What Makes a Minibinder Better Against a CBS Domain-Containing Protein from Oceanospirillaceae

The target is a CBS domain-containing protein from Oceanospirillaceae, possibly one domain of a longer chain.

Target sequence: MTIESIKVRSCMDESILPLTPDTPLIVATTALCKNKLTGLPVVDSSLKVIGFLSEQDCIGKILNESFYGYTDATVKDVMQTDIVSISPETSIIDLAQQMKSNRPRVYPVVESERLLGVISRTDVLTALKRHIKKMKSTQI

Starting binder sequence: MSEEEFRKKLEEFAKNDDEDIANMAKALLNLIGEPRLAVIAFQHDFMAYKDEIEDKDAFIKLAKLVKEYAEKDGDKYYEMMIKLLEELKKEKSQ

Predicted complex (target, then binder):
């Protein structure tokens, strides 16, 4: 198996719970901190990704408004709606190339307009490391 | 369970003296007719409040209510909620 044949589907995190647009922002903050992710996708009832909430968005809300404004806000008040998602069939090496620039560090993985999971820079690095170790153990 | 039954039971939880329980119930009342979002939202609230809840009996009853209302047909987020509730059952310490 070459590195180019390794797909996002095999490396993505399917256990991440997405946010809803009506999730209180303070509750969403707990989710971000617990998952140690820089962002989480936001879904509607069809599991379509309709937004993305980042740590930067949350910090910006806190700094630009009072803490009282933060506790009254919901995810939809802060989320980005211009979303970059990827296919589970994307090769891991192609994604790694995209992550070399100032691009998102966490991507929603979407198939047929439905969220399947997320993939982070850490997930990509873990997959690459695993492949390198496998190559060394079978290397001729 | 019907949406009417779910609504009536949630309205009783919304009167709970534990403000976190009441707020969780009020959030779920806004999601009547959207069981997938209810399952997702409840899990976020569960994780945010589980260590702060004073009325643990009401918390367990509310979780069971959401489980009964939610779709079961292999939905990934329903399955995640079931695992979360099993972990609650096993939780013996802090």
């Amino acid at each position: 198996m070459t590195i180019e044949s390794i797909k996002v589907r095999s490396c993505m995190d399917e256990s991440i719970l997405p946010l809803t647009p009506d999730t209180p922002l303070i509750v969403a903050t707990t989710a971000l901190c617990k998952n140690k992710l820089t962002g989480l996708p936001v879904v509607d009832s069809s599991l379509k990704v309709i937004g993305f909430l980042s740590e930067q968005d949350c910090i910006g809300k806190i700094l630009n408004e009072s803490f009282y404004g933060y506790t009254d806000a919901t995810v939809k008040d802060v989320m980005q709606t211009d979303i970059v998602s990827i296919s589970p069939e994307t090769s891991i090496i192609d994604l790694a190339q995209q992550m070399k620039s100032n691009r998102p560090r966490v991507y929603p993985v979407v198939e047929s307009e439905r969220l399947l999971g997320v993939i982070s820079r850490t997930d990509v690095l873990t997959a690459l490391k695993r492949h390198i170790k496998k190559m060394k153990s079978t290397q001729i | 369970m019907s949406e009417e039954e779910f609504r009536k039971k949630l309205e009783e939880f919304a009167k709970n003296d534990d403000e976190d329980i009441a707020n969780m119930a009020k959030a779920l009342l806004n999601l009547i007719g959207e069981p997938r979002l209810a399952v997702i939202a409840f899990q976020h609230d569960f994780m945010a409040y589980k260590d702060e809840i004073e009325d643990k009996d009401a918390f367990i009853k509310l979780a069971k209510l959401v489980k009964e209302y939610a779709e079961k047909d292999g939905d990934k987020y329903y399955e995640m909620m079931i695992k979360l509730l099993e972990e609650l059952k096993k939780e013996k310490s802090q």

Every structure here is a computed model, and every verdict on binding is read from how the modelled interface scores, not from a laboratory measurement.

Is the Ile32Ser mutant predicted to be a stronger or weaker binder than the running best, which for now is the starting design?

Result: Weaker, by prediction, so the starting design stays. Binder residue 32 lies in a loop and has no lasting contact with the target, either as Ile or as Ser. The one change nearby looks helpful: the binder's Glu34 now rests against the target's Ser45. The contacts therefore don't explain the drop.

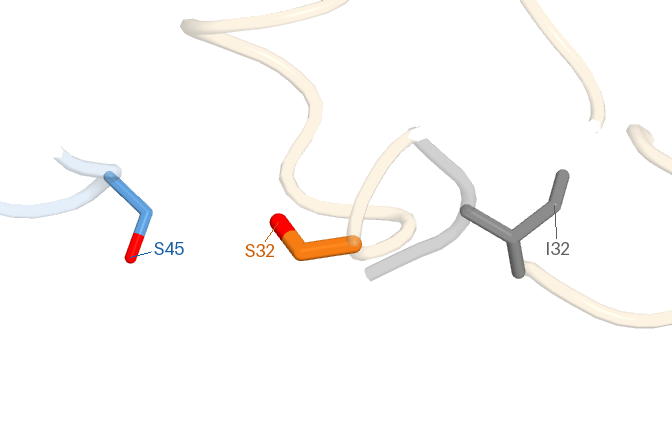
Close-up of Ile32Ser, with the old binder laid onto the new pose: the old side chain is gray, the new one orange, and the target's Ser45 blue. Each close-up shows one of several predicted models, with close polar atoms joined by dashes; the text counts only contacts that most of the models share.

With Arg36Gln, is predicted binding to the target tightened or loosened?

Result: Loosened, by the look of it, and the mutation is dropped. Position 36 is in the binder's helix 3. Arg36 only grazes the target's Ser45 and Ser46, while Gln36 settles against Leu47, and the binder's Glu34 gains contact with Ser45. On contacts alone the mutant looks no poorer, so its weaker prediction goes unexplained.

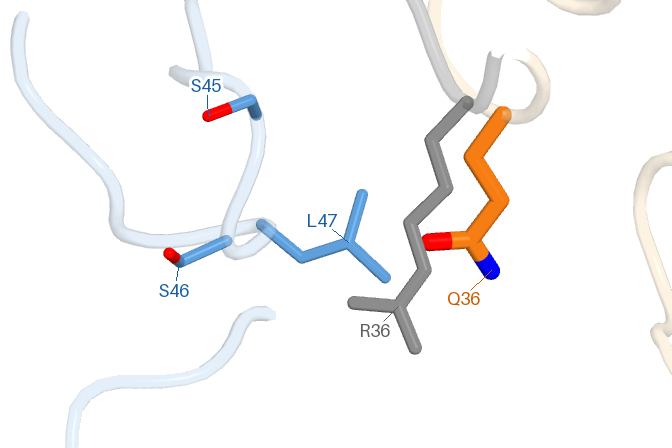
Close-up of Arg36Gln, with the target's Ser45, Ser46 and Leu47.

What's the predicted binding verdict on Lys76Arg?

Result: Indifferent: no real change, and the running best keeps its Lys. From helix 5, the Lys76 side chain hydrogen-bonds to the target's backbone at Glu14 and Leu116. Arg76 does much the same at Leu115 and Leu116. Both side chains are long and positively charged, which probably explains why one can stand in for the other.

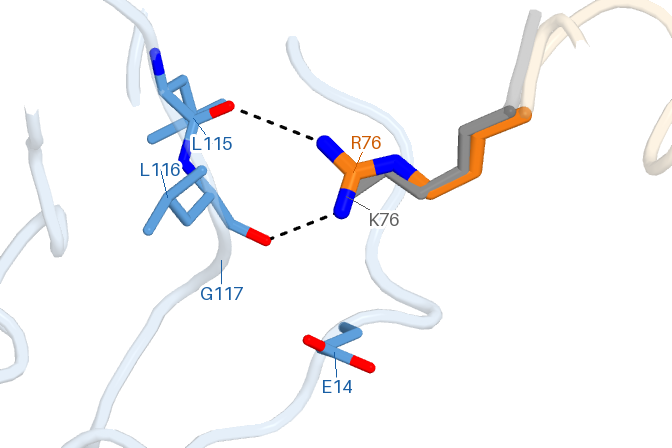
Close-up of Lys76Arg, with the target's Glu14, Leu115, Leu116 and Gly117.

Which better describes the Tyr77Trp mutant: a stronger predicted binder than the running best, or a weaker one?

Result: A weaker one, by a wide margin, so Tyr77 stays. In helix 5, Tyr77 lies against the target's Leu17, Pro18 and Leu47. With Trp77 the model no longer places the binder with any certainty, so there are no new contacts to compare. Trp is aromatic too, but larger, and the likely inference is that the extra bulk is poorly accommodated.

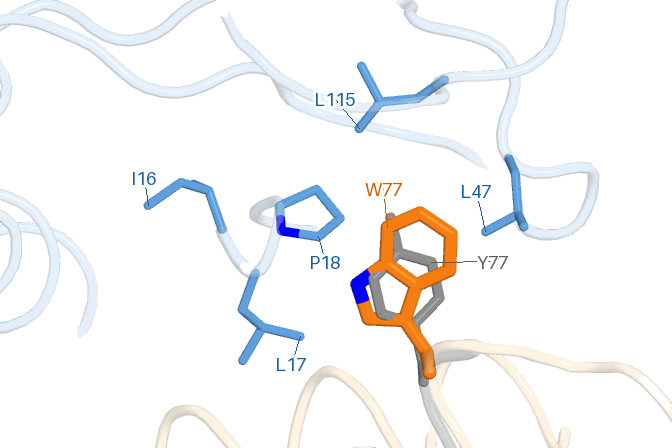
Close-up of Tyr77Trp, with the target's Ile16, Leu17, Pro18, Leu47 and Leu115.

Is predicted binding lost with Asp45Leu?

Result: No, it's gained, and Leu45 joins the running best. Asp45, in helix 3, makes only slight contact with the target's Val27; Leu45 packs firmly against it. The binder's Ala27 also picks up Pro24 of the target, while its Tyr49 loses its hold on Val27. A plausible reason for the gain is that a nonpolar side chain suits nonpolar Val27 better than a charged one does.

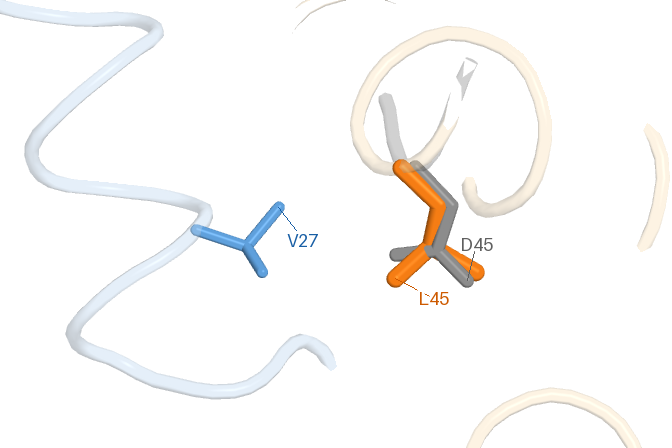
Close-up of Asp45Leu, with the target's Val27.

Is the Met24Leu mutant predicted to strengthen or weaken binding to the target?

Result: Predicted to weaken it, so Met24 is kept. This helix 2 residue has no steady contact with the target before or after the mutation. Elsewhere there is a trade: the binder's Tyr49 regains the target's Val27, and its Ala27 lets go of Pro24. That exchange doesn't clearly account for the result.

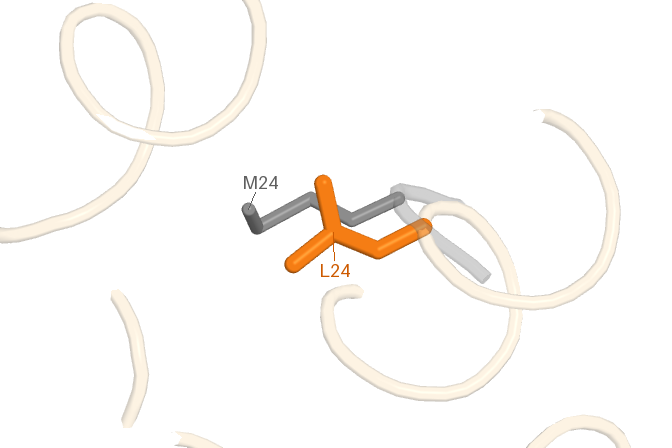
Close-up of Met24Leu, where no target residue is close enough to be drawn.

Is the Tyr49Val mutant predicted to be a stronger or weaker binder than the running best?

Result: Weaker, by prediction, and the running best is unchanged. Tyr49, in helix 3, brushes the target's Val27, whereas Val49 has no steady contact. The binder's Leu45 does add Pro24 of the target, evidently not enough to compensate. Val is much smaller than Tyr, so lost reach is a reasonable inference.

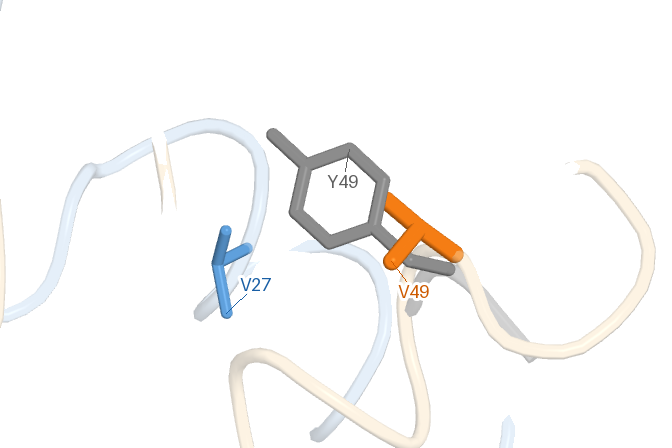
Close-up of Tyr49Val, with the target's Val27.

With Glu34Ala + Arg36Thr + Ile40Lys + Ala41Ile, is predicted binding tightened or loosened?

Result: Loosened, and heavily, so none of the four is carried forward. In the running best, Glu34 hydrogen-bonds to the target's Ser45. The Arg36 side chain bonds to the backbone of Ser45 and lies on Leu47, though near the like-charged Arg114. Ile40 sits on Leu17, Pro18 and Thr20, and Ala41 skims Thr20 and Thr23. The mutant has no dependable predicted interface. A charged Lys among Leu17 and Pro18 is one likely problem, but the four mutations can't be separated here.

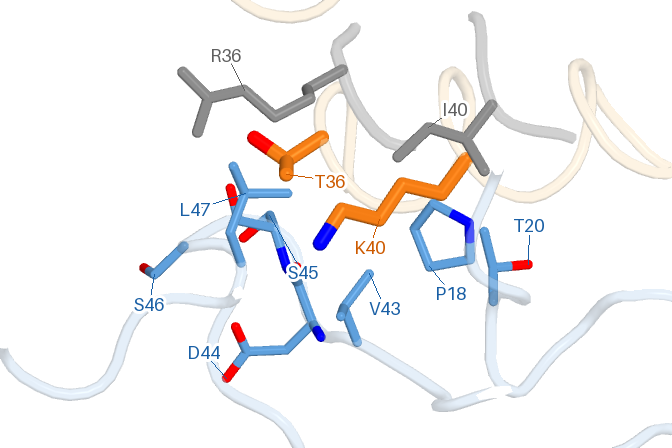
Close-up of Ile40Lys and Arg36Thr, the mutant laid onto the earlier design's pose, with the target's Pro18, Thr20, Val43, Asp44, Ser45, Ser46 and Leu47.

What's the predicted binding verdict on Ala41Leu?

Result: Favorable: stronger binding, and Leu41 enters the running best. In helix 3, Ala41 only skims the target's Thr20 and Thr23, while Leu41 packs against Thr23. In the loop before that helix, the binder's Asn30 and Leu31 both come to rest on Asp22 of the target. The larger side chain probably fills space that Ala leaves open.

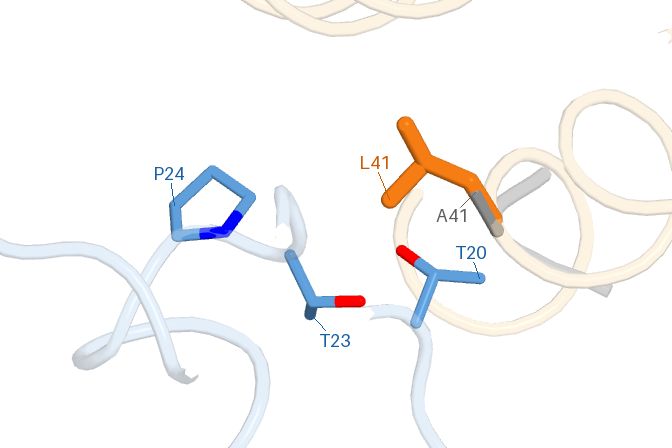
Close-up of Ala41Leu, with the target's Thr20, Thr23 and Pro24.

Which better describes the Met47Ala mutant: a stronger predicted binder than the running best, or a weaker one?

Result: Neither; it is predicted to bind equivalently, and the running best keeps Met47. This helix 3 residue meets the target's Lys34 through a hydrogen bond from its own backbone, which Ala47 retains. The binder's Asn30 loses its contact with Asp22. Since the bond doesn't depend on the side chain, trimming Met to Ala would be expected to cost little.

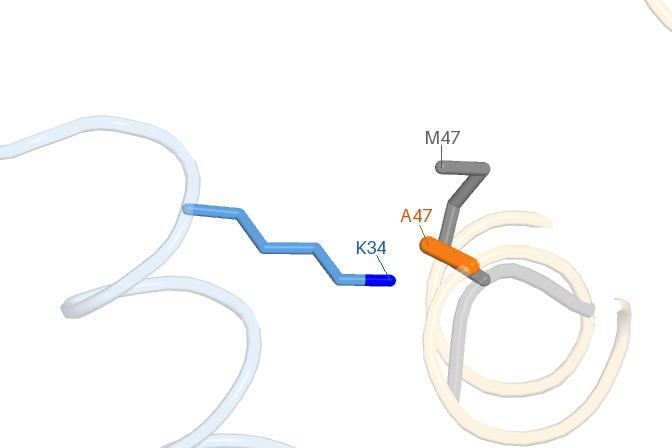
Close-up of Met47Ala, with the target's Lys34.

Is predicted binding lost with Ile40Tyr?

Result: Yes, binding declines sharply in the prediction, and Ile40 stays. Ile40 covers the target's Leu17, Pro18 and Thr20; Tyr40 keeps Thr20 but shifts to Val43 and Leu47. The binder's His44 gains a side-chain bond to the backbone of Leu17, yet Arg36 loses Leu47 and Lys76 loses its bond to the backbone of Leu116. Tyr is bulkier than Ile and may push its neighbors out of place.

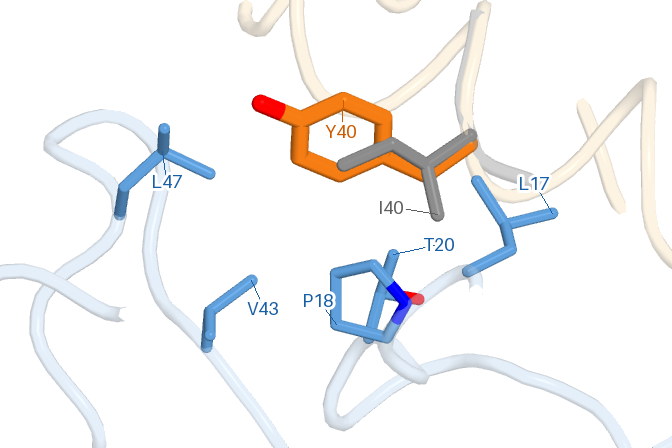
Close-up of Ile40Tyr, with the target's Leu17, Pro18, Thr20, Val43 and Leu47.

Is the Arg7Lys + Leu31Ser + Ile32Ser + Met47Ala mutant predicted to strengthen or weaken binding to the target?

Result: Predicted to strengthen it, and all four mutations enter the running best. Residue 7, in helix 1, has no steady target contact either way. In the loop, Ser31 stays against the target's Asp22, and Ser32 now hydrogen-bonds to Asp22 through its own backbone. Ala47 keeps its backbone bond to Lys34. Glu34 gains Ser45, while Asn30 loses Asp22. Small polar residues may suit the surroundings of charged Asp22, but credit can't be assigned: Ile32Ser alone looked weaker in the starting design, and Met47Ala alone looked neutral.

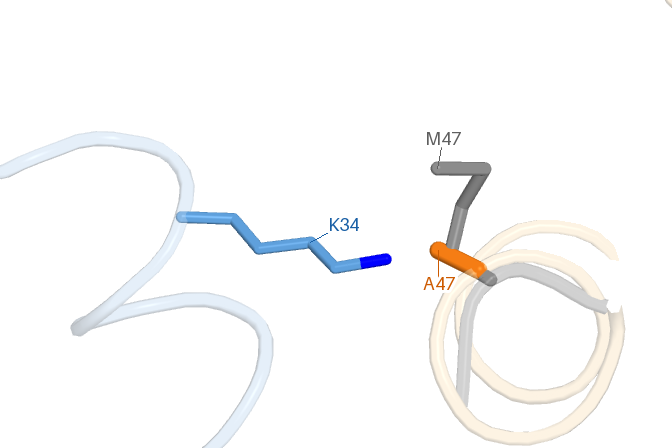
Close-up of Met47Ala within the four-mutation mutant, with the target's Lys34.

Is the Tyr77Trp mutant, now made in the improved background, predicted to be a stronger or weaker binder than the running best?

Result: Weaker, by prediction, though the fall is less severe than in the starting design. Tyr77 stays. This time Trp77 is placed clearly and touches the same target residues as Tyr77: Leu17, Pro18 and Leu47. The list of contacts doesn't explain the loss; a poorer fit for the larger ring system remains a possible reason.

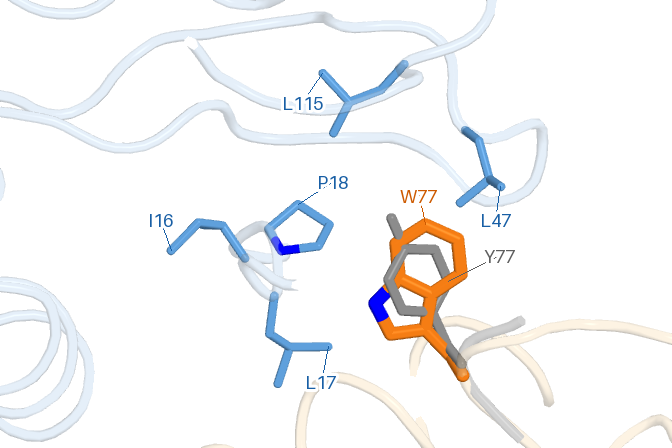
Close-up of Tyr77Trp in the newer background, with the target's Ile16, Leu17, Pro18, Leu47 and Leu115.

With Arg36Trp + Lys76Phe + Tyr77Gln + Met80Trp, is predicted binding tightened or loosened?

Result: Loosened, by a large margin, and the running best stands. Before the change, Arg36 holds the target's Ser45 and Leu47, Lys76 bonds to the backbone of Glu14 and Leu116, Tyr77 covers Leu17, Pro18 and Leu47, and Met80 lightly touches Ser15 and Leu17. Afterwards none of the four positions keeps a steady contact. Losing the charged side chains at 36 and 76 would remove their hydrogen bonds, but the share of each mutation is unknown.

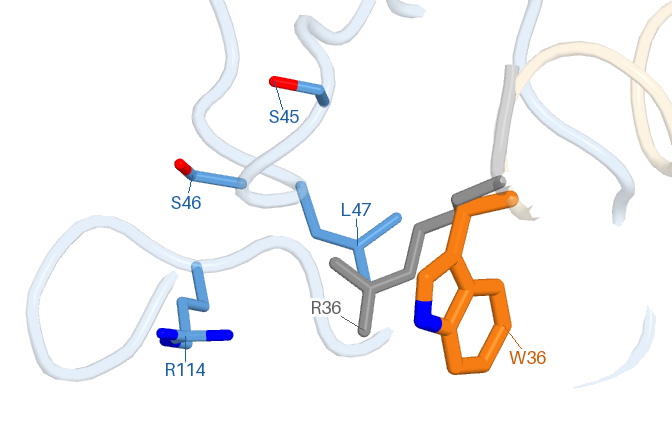
Close-up of Arg36Trp, with the target's Ser45, Ser46, Leu47 and Arg114.

What's the predicted binding verdict on Lys50Gln?

Result: Indifferent: no real change, so Lys50 remains. Lys50, in helix 3, sits near the target's Lys34, and the two positive charges should repel. Gln50 removes that clash but makes no steady contact of its own. The repulsion is probably too mild to matter much.

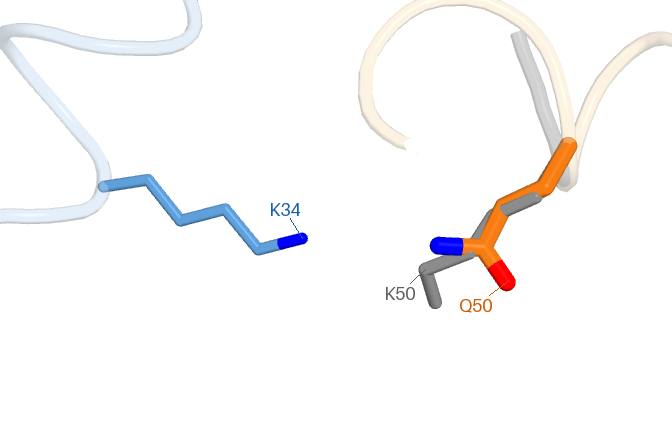
Close-up of Lys50Gln, with the target's Lys34.

Which better describes the Met80Arg mutant: a stronger predicted binder than the running best, or a weaker one?

Result: Neither; predicted binding is equivalent, and Met80 is kept. In helix 5, Met80 lightly touches the target's Ser15 and Leu17. Arg80 packs on Leu17 and its side chain bonds to the backbone of Ser15, but Lys76 loses its bond to the backbone of Leu116. The gain and the loss may simply cancel.

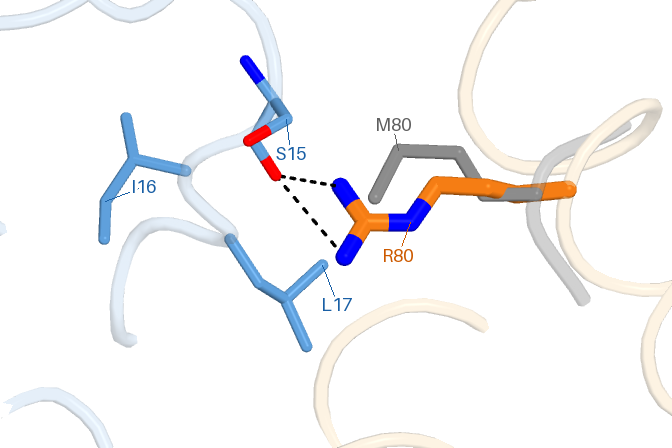
Close-up of Met80Arg, with the target's Ser15, Ile16 and Leu17.

The overall best is the running best as it now stands: the starting design with Arg7Lys + Leu31Ser + Ile32Ser + Ala41Leu + Asp45Leu + Met47Ala. It is predicted to bind far more strongly than the start.

Final binder sequence: MSEEEFKKKLEEFAKNDDEDIANMAKALLNSSGEPRLAVILFQHLFAAYKDEIEDKDAFIKLAKLVKEYAEKDGDKYYEMMIKLLEELKKEKSQ

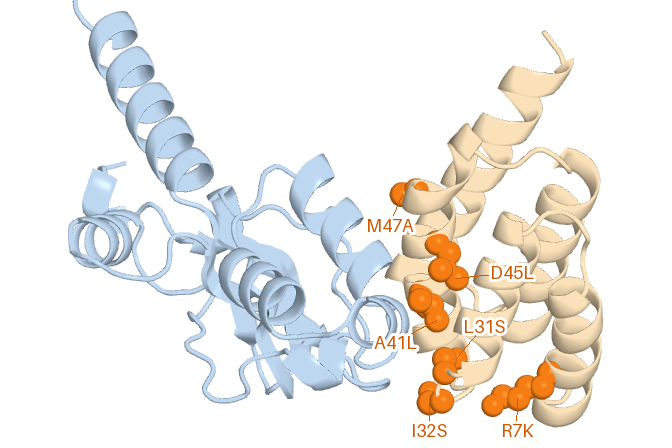
The whole final complex, with the target pale blue, the binder pale orange, and the side chains that differ from the start shown as orange spheres.

What does this target want from a binder? The predictions favor a nonpolar helix 3 facing the target's Leu17, Pro18, Thr20, Thr23 and Val27. Ile suits position 40: Tyr there is predicted to be far weaker, and Lys appears only in a failed combination. Leu suits positions 41 and 45, where each gain came from a single mutation. Tyr is favored over Val at 49.

Helix 5 supplies Tyr77, against Leu17, Pro18 and Leu47. Trp is predicted to be worse there in both backgrounds, and Gln belongs to a combination that failed. Nearby, position 76 wants a long, positively charged side chain that can reach the target's backbone; Lys and Arg serve about equally.

Arg is the favored choice at 36, although the contacts don't show why Gln is weaker. Ser at 31 and 32, beside the target's Asp22, is favored only as part of a group, since Ser32 alone looked worse in the starting design. Positions 47, 50 and 80 tolerate the single changes tried, so they offer little to gain from those swaps. Leu37, Gln43, His44 and Ala48 also touch the target but were never varied, so their best side chains remain an open question.

The predictions advise against putting charge or extra bulk at position 40, enlarging Tyr77, or replacing several contact residues at once.